# Fitting a minibinder to a histidine-containing phosphotransfer protein

Our target was a histidine-containing phosphotransfer protein from the plant family Cannabaceae. Its binding site spanned several helices and mixed hydrophobic side chains with polar and charged ones.

The target sequence: MVGINRAQQHRNFVRSMNEQGILDHHFGYLETLQSDDNPLYISQLLGSFFRNAEAHIEEITRYMSEARFNFVNVHDTAHQLKGASANIGGCRVALACQELLQACYNKDKEGCFTSLERVKQEYNILHENLRRFCEFERANHAADEARRCRH

The starting minibinder, 69 residues long: LEEKLAKIFYKYFPTSDDKDFFKFMRKPIKVFIKRYDDDDDDDDDDLESHFYSFMTMFYDLFKIQKKNK

Predicted starting complex, target first:
Amino acid sequence: MVGINRAQQHRNFVRSMNEQGILDHHFGYLETLQSDDNPLYISQLLGSFFRNAEAHIEEITRYMSEARFNFVNVHDTAHQLKGASANIGGCRVALACQELLQACYNKDKEGCFTSLERVKQEYNILHENLRRFCEFERANHAADEARRCRH
Amino acid sequence: LEEKLAKIFYKYFPTSDDKDFFKFMRKPIKVFIKRYDDDDDDDDDDLESHFYSFMTMFYDLFKIQKKNK
């Protein structure tokens, strides 16, 4: 029952996020890594994504605050964030990152600031939705562990 | 494609200490290859960047699980 219901919950979650345009189909490929032996694999992987994405956004913000605007460092960090977002299906974040990359290519400082604000906005939407899912999964796992006693 | 991804992996994780991480990445790399083959808008000059970002996400998870034993 738990495995079937959990699989349905994952499918329903992904479908809802796709219907809202927050995730695309790339998230489904990551689900194949989850197993009975590691039922929180996806939640833990998303935790890694959150930490890395927030570090990248902080780095970009720092690079754009320096007296010498270093377009190369902003570009390289935004390119990493784009790839990470695309890898988990965060298509709107990836698109905002692409706009930031284009602004860097054009050496358009105003475009960079505008695009970074959109990156932050889209990341916050993605983060909040996925964070709630991860917290729900952790609570269910903790309740299951507490009930069953370790063998 | 697997050989190309292995070359990229060892570019960023070249030491013998990374053997456990490469083993950890075997299934994720297969997933990456499958989605790369299925994705119509893949760009060859983005491959290294996308795979690096993919690896760093898993590397952070690998380190956390290793600390927790």

No affinity was measured, and every structure and outcome here was a computed prediction.

At the start, binder helix 2 lay against target H26, Y29 and L33, while helix 3 crossed the target stretches from Y41 to N52 and H79 to I88. A script chose the mutations, and each candidate was built on and compared with the incumbent, the best design so far.

## Along binder helices 2 and 3

We began with M57F, at a methionine that rested against target L45, F49 and I88. Predicted affinity decreased, and the starting design stayed. The phenylalanine kept those partners and added target N87, but binder D46 lost its hydrogen bond to target H79, and binder H50 lost its hold on target G83 and N87. The rigid ring may have nudged helix 3 out of place.

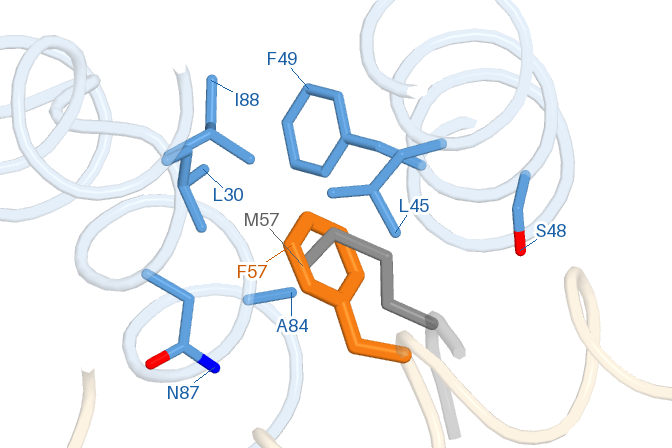
M57F, with the old side chain gray, the new one orange, and target residues including L45, F49 and I88 blue. The close-ups each come from a single predicted structure, whose polar contacts are dashed; the discussion ignores those that don't recur across predictions.

Next came V31Y+S49Y. The valine had touched target Y29 and L33, and the serine had hydrogen-bonded to target H79. Predicted affinity was about the same, so the pair was not kept. Binder Y49 reached target D76, H79 and Q80, while binder Y31 retained only target L33. Gains on one helix may have offset losses on the other.

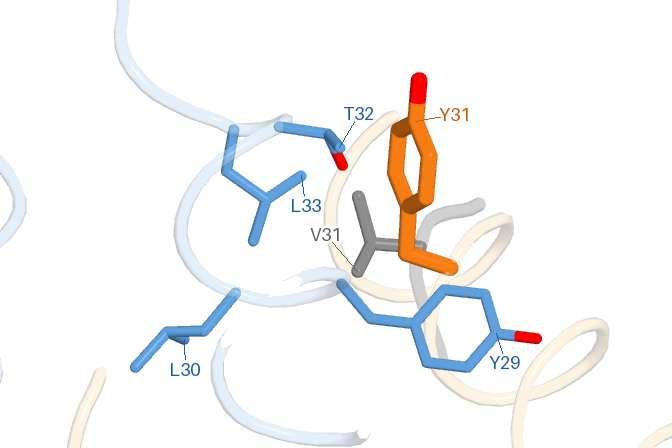
V31Y beside target Y29, L30 and L33.

I64Q replaced an isoleucine that only grazed target R51. It was predicted to be harmless, without displacing the incumbent. The glutamine settled against that arginine, but some packing on target G83 and A84 disappeared elsewhere, perhaps cancelling any benefit.

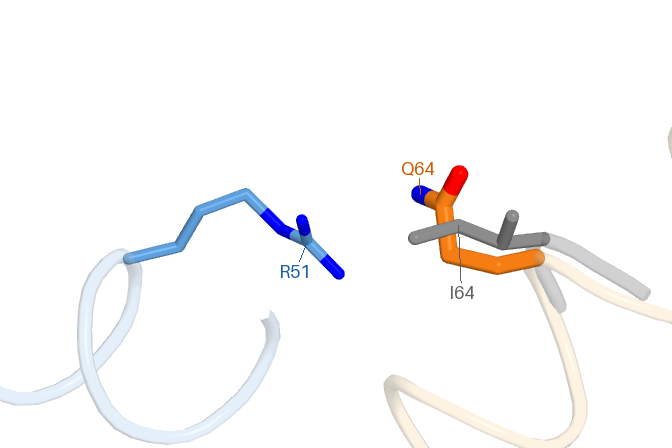
I64Q next to target R51.

The candidate V31A+R35L+F54Y+L61W involved both helices. Besides the valine, it changed an arginine hydrogen-bonded to the target backbone at A86 and N87, a phenylalanine on target N87, and a leucine against target Y41, Q44 and L45. Predicted affinity was far lower, and the candidate was dropped. The binder could not be placed reliably on the target, leaving no contacts to explain the loss.

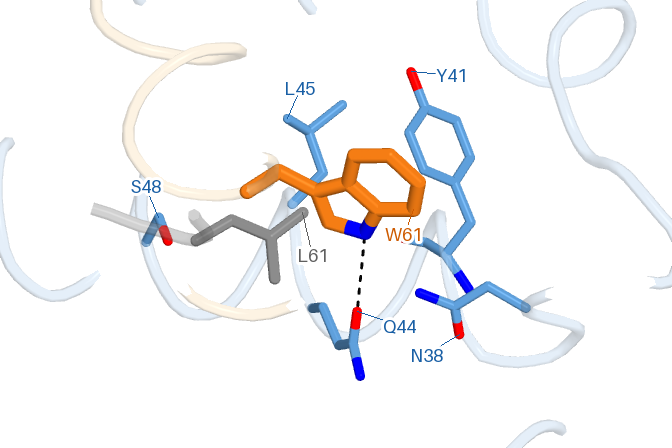
L61W with target Y41, Q44 and L45.

R35S+I64R revisited that arginine, which also leaned on target H26, Y29 and N87, and the isoleucine near target R51. Predicted affinity increased, and this candidate became the incumbent. Binder S35 hydrogen-bonded to target H26 and touched Y29, while binder R64 lay against target R51 despite their like charges. Binder V31 also gained target L30, and binder M57 gained target S48. A shorter residue at 35 may have let the binder settle closer, though neither mutation was tested alone.

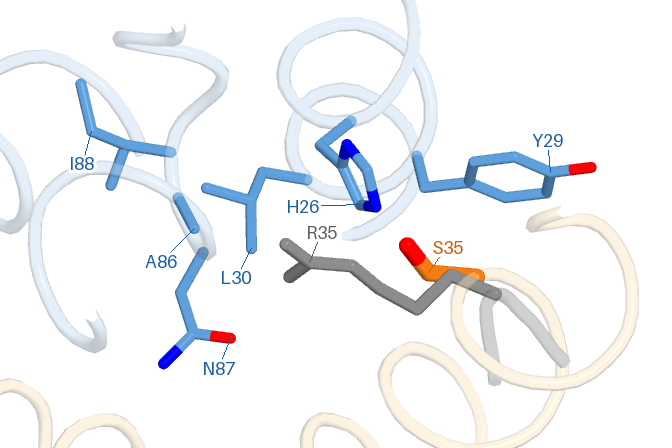
R35S among target H26, Y29, A86 and N87.

## Around target F49 and R51

What about the opposite charge at binder position 64? R64E put a glutamate where the arginine had rested on target R51. It was predicted to destabilize the complex, so the arginine stayed. The glutamate found no lasting partner, and binder D60 lost both its salt bridge to target R51 and its packing on S48. A second acid one turn from binder D60 may have disturbed an existing pairing while forming none of its own.

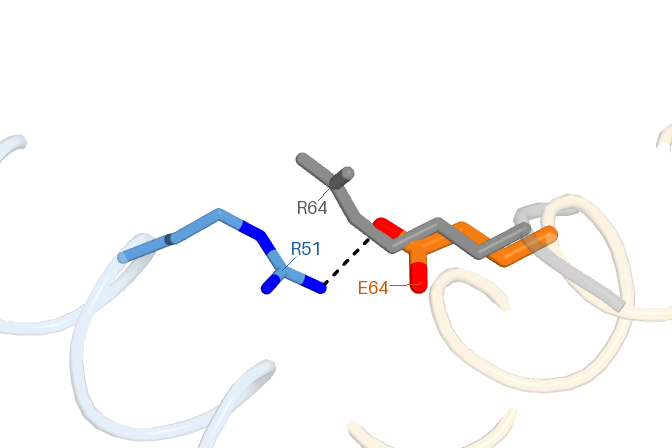
R64E and target R51.

M57V shortened the methionine, which by then touched target L45, S48, F49 and I88. Predicted affinity was higher, and the valine was carried forward. It contacted target S48, F49 and N52, and neighbouring binder F58 now reached target L30. Together with the phenylalanine result, this suggested that a compact side chain here allowed the surrounding helix to seat better.

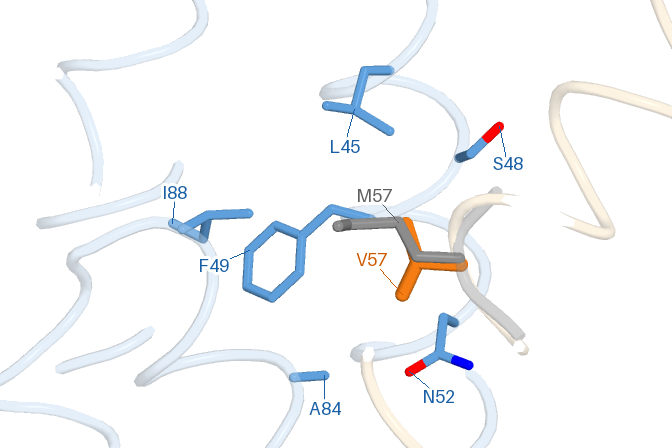
M57V facing target L45, S48, F49 and N52.

## The target helix from H79 to N87

In Y36F+D42L+H50L+Q65L, the tyrosine and aspartate had no regular target partners. The histidine had hydrogen-bonded through its backbone to target N87, and the glutamine had bonded to target Q44. The combination was predicted to be helpful, and all four mutations entered the incumbent. Binder L50 kept the backbone bond and added packing on target G83 and N87, while binder F36 met target H26. Binder L42 remained out of contact, and L65 merely brushed target Q44. The added nonpolar packing was a plausible cause, but the credit could not be divided.

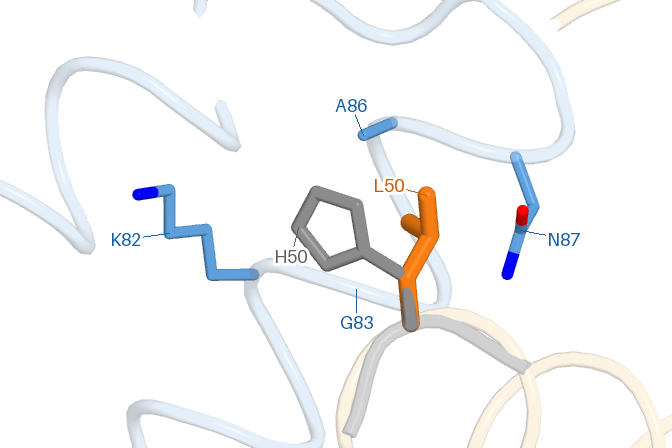
H50L beside target G83, A86 and N87.

S53A removed a hydroxyl that bonded to the backbone of target Q80, from a residue sitting on target G83 and A84. Predicted affinity hardly moved, and the serine was retained. Alanine preserved the packing without the hydrogen bond, so a close fit probably mattered more than the bond did.

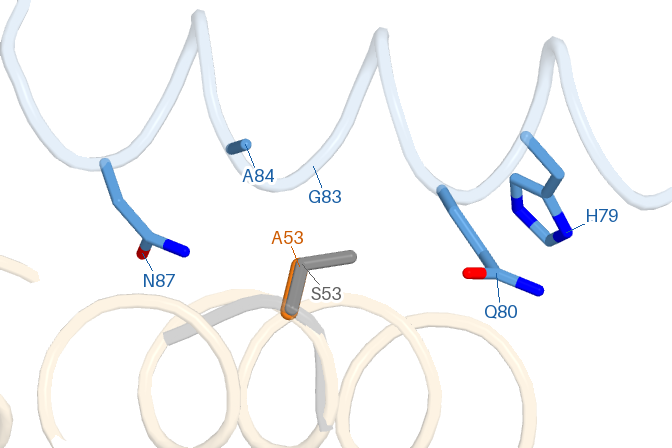
S53A over target Q80, G83 and A84.

F36Y+Y52L+S53H+D60N changed that serine again, along with the phenylalanine on target H26, the tyrosine on target Q80, and the aspartate bonded to target S48 and R51. Predicted affinity decreased sharply, and the incumbent stood. Binder Y36 and N60 found hydrogen bonds to target N87 and N52, respectively, but the salt bridge was gone and binder L52 made no lasting contact. Binder H53 touched target Q80 and G83 but no longer A84. Crowding at 53 and the missing charge pair could both have contributed.

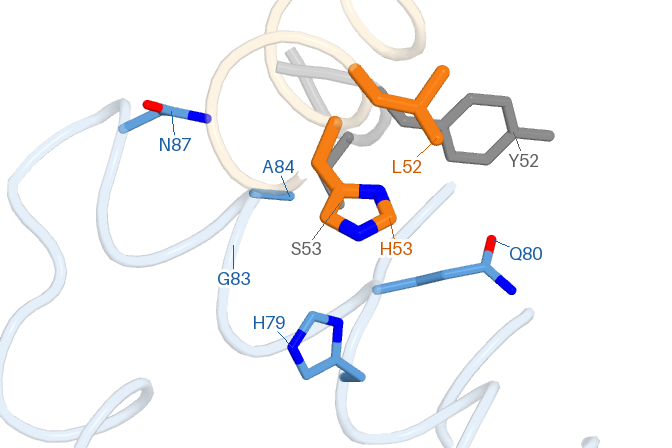
S53H+Y52L against target H79, Q80, G83 and A84.

## The rim and the surfaces beyond it

K4L altered a helix 1 lysine with no persistent target contact. Predicted affinity was essentially unchanged, and the lysine stayed. The leucine made no contact either, so its hydrophobic surface presumably had nothing on the target to bury against.

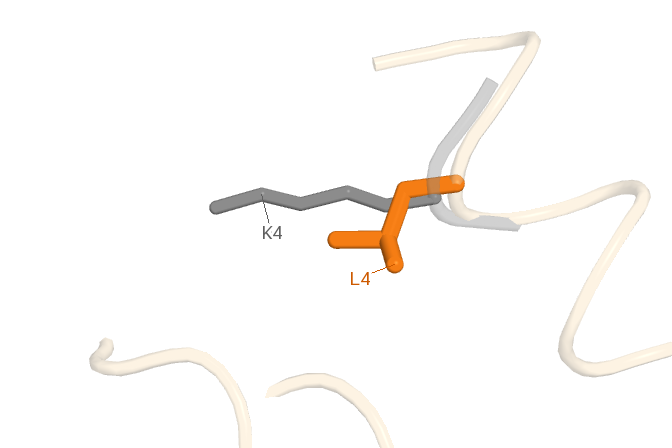
K4L, with no target residue near enough to show.

D17E+L47I exchanged a loop aspartate and a helix 3 leucine, neither of which engaged the target. The pair was predicted to be harmless but was not adopted. Both replacements kept similar chemistry and stayed out of contact. Binder S49 lost its packing on target H79 at no apparent cost.

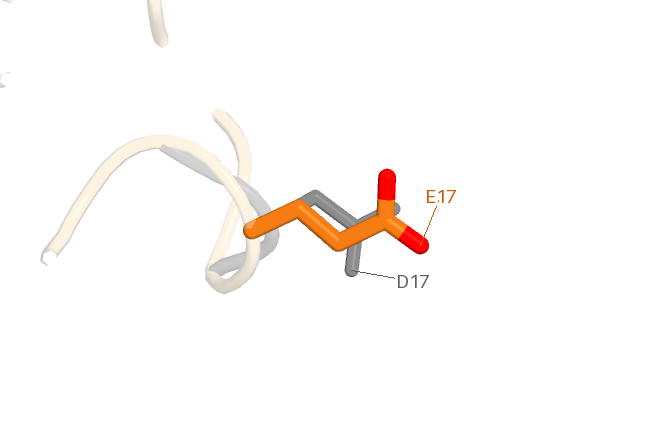
D17E, with no target residue within drawing range.

At the binder's C terminus, K69Q replaced another lysine without a target partner. Predicted affinity held level, leaving the incumbent in place. The glutamine also found no partner, suggesting that this side chain's charge mattered little to the interface.

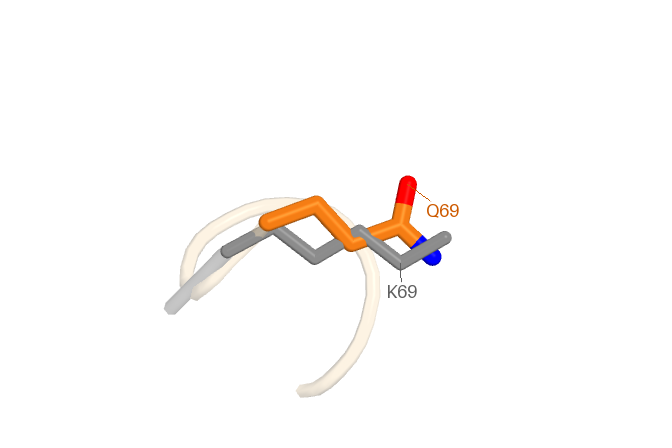
K69Q, with no target residue close by.

K4L+D37E+S49G+R64K combined two noncontacting positions with the serine on target H79 and the arginine on target R51. Predicted affinity was much the same, and none of the mutations was kept. Binder L4 and E37 stayed clear of the target, and the glycine only skimmed target H79. Binder K64 lay on target R51 as arginine had, so either long, basic side chain seemed acceptable.

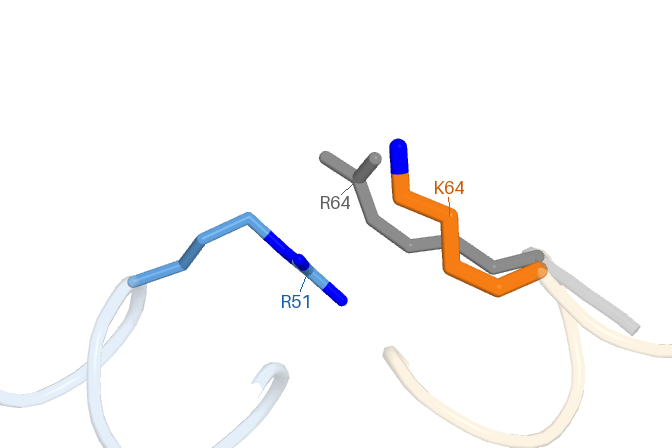
R64K alongside target R51.

## Across the face of binder helix 3

F54W+D60R enlarged the ring on target N87 and reversed the charge of the aspartate paired with target S48 and R51. The pair was predicted to be harmful and was discarded. The tryptophan reached target L30, but binder V31 and F58 both lost that contact. Binder R60 touched target S48, R51 and N52, with like charges replacing the salt bridge. Either displaced packing or repulsion could have accounted for the decline.

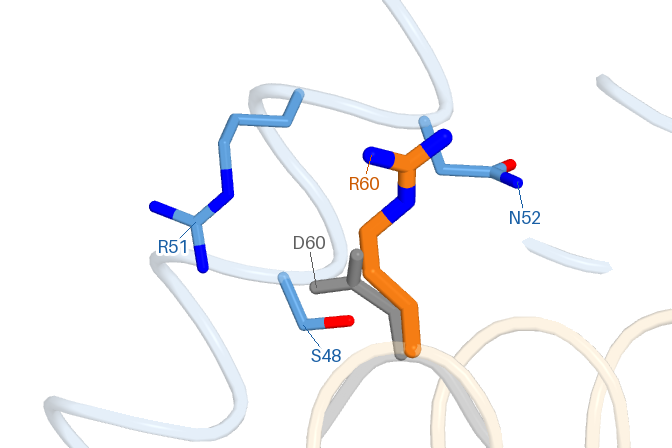
D60R near target S48, R51 and N52.

Then came K27R+S49L+F58Y+L61I. The lysine had grazed target L33 and the serine had touched target H79. The phenylalanine had nestled among target L30, L33, Y41 and L45, with the leucine on target Y41, Q44 and L45. This candidate was predicted to destabilize the complex greatly and was set aside. Although binder R27 gained hydrogen bonds to the target backbone, binder Y58 lost target L30, binder I61 lost target Y41, and binder V57 lost target F49. An added hydroxyl and altered branching may have fitted this hydrophobic patch poorly, but neither was isolated.

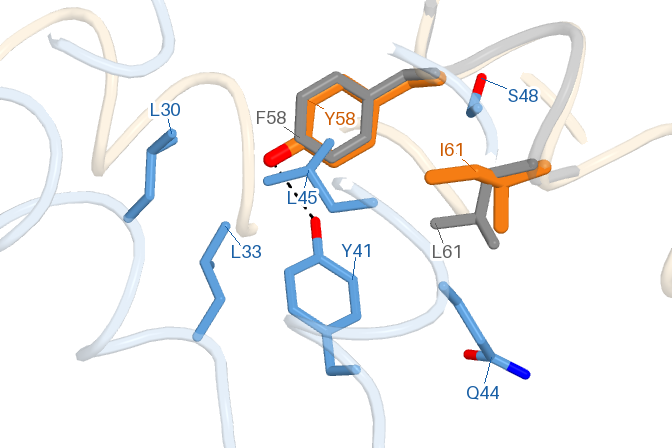
F58Y+L61I among target L30, L33, Y41 and L45.

D46E+N68Q lengthened an aspartate that by now scarcely reached target H79 and an asparagine with no stable contact. The predicted effect was neutral, and the incumbent remained. The glutamate had no lasting partner and the glutamine only brushed target Q44, consistent with both positions being peripheral.

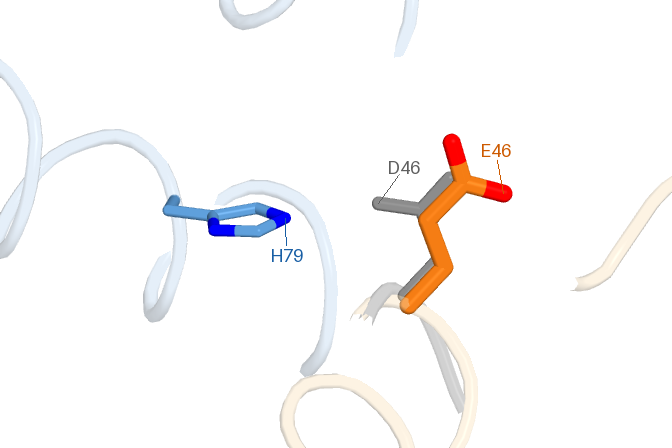
D46E near target H79.

S35L+L50M+F54L+V57L changed the serine on target Y29, the leucine on target G83 and N87, the phenylalanine on target N87, and the valine on target S48, F49 and N52. Predicted affinity was much lower, and the mutations were rejected. All four replacements still made contact: binder L35 added target H26, binder M50 reached target A86, binder L54 kept target N87, and binder L57 traded target S48 for A84. Binder V31, however, lost target L30. Extra bulk at 35 and 57 may have undone the close fit, though the contacts did not explain so large a loss.

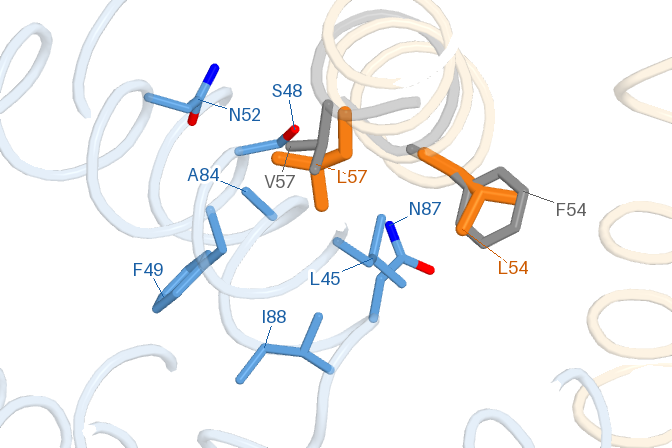
V57L+F54L with target S48, F49, N52, A84 and N87.

## The interface as a whole

The best design overall carried R35S+Y36F+D42L+H50L+M57V+I64R+Q65L. Its predicted affinity was far higher than that of the starting design, and its interface was modelled with confidence.

Its sequence: LEEKLAKIFYKYFPTSDDKDFFKFMRKPIKVFIKSFDDDDDLDDDDLESLFYSFMTVFYDLFKRLKKNK

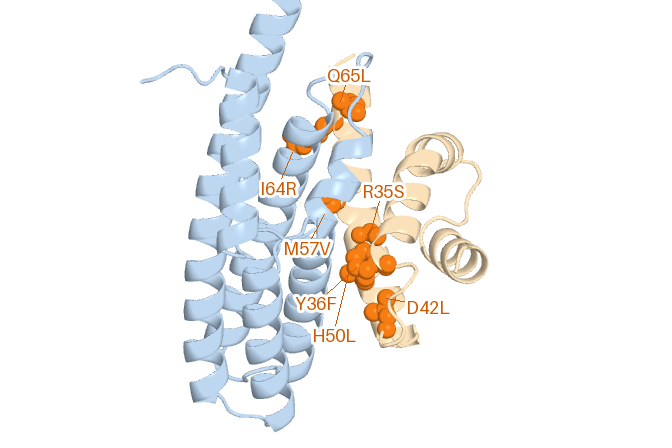
The whole final complex, with the target pale blue, the binder pale orange, and side chains that differ from the start as orange spheres.

So what did this target want? The predictions favored hydrophobic cover for target Y29, L30, L33, Y41 and L45, supplied by binder P28, V31, F58 and L61. They favored a compact valine at binder position 57, the only gain traced to a single mutation, and a small serine or alanine at 53, over target G83 and A84. Binder S35, F36 and L50 belonged to the favored combinations, although each arrived with other mutations, and aromatic Y52 and F54 remained against target Q80 and N87.

Near target R51, the predictions favored keeping the salt bridge from binder D60, while position 64 accepted arginine or lysine and fared worse with glutamate. They argued against phenylalanine at 57 and, less certainly because the mutations came in groups, against bulk at 53, leucine at 35, and substitutions at 54, 58, 60 and 61. Mutations away from the interface offered little on their own, and new hydrogen bonds did not rescue predicted affinity in candidates that gave up established packing or the salt bridge.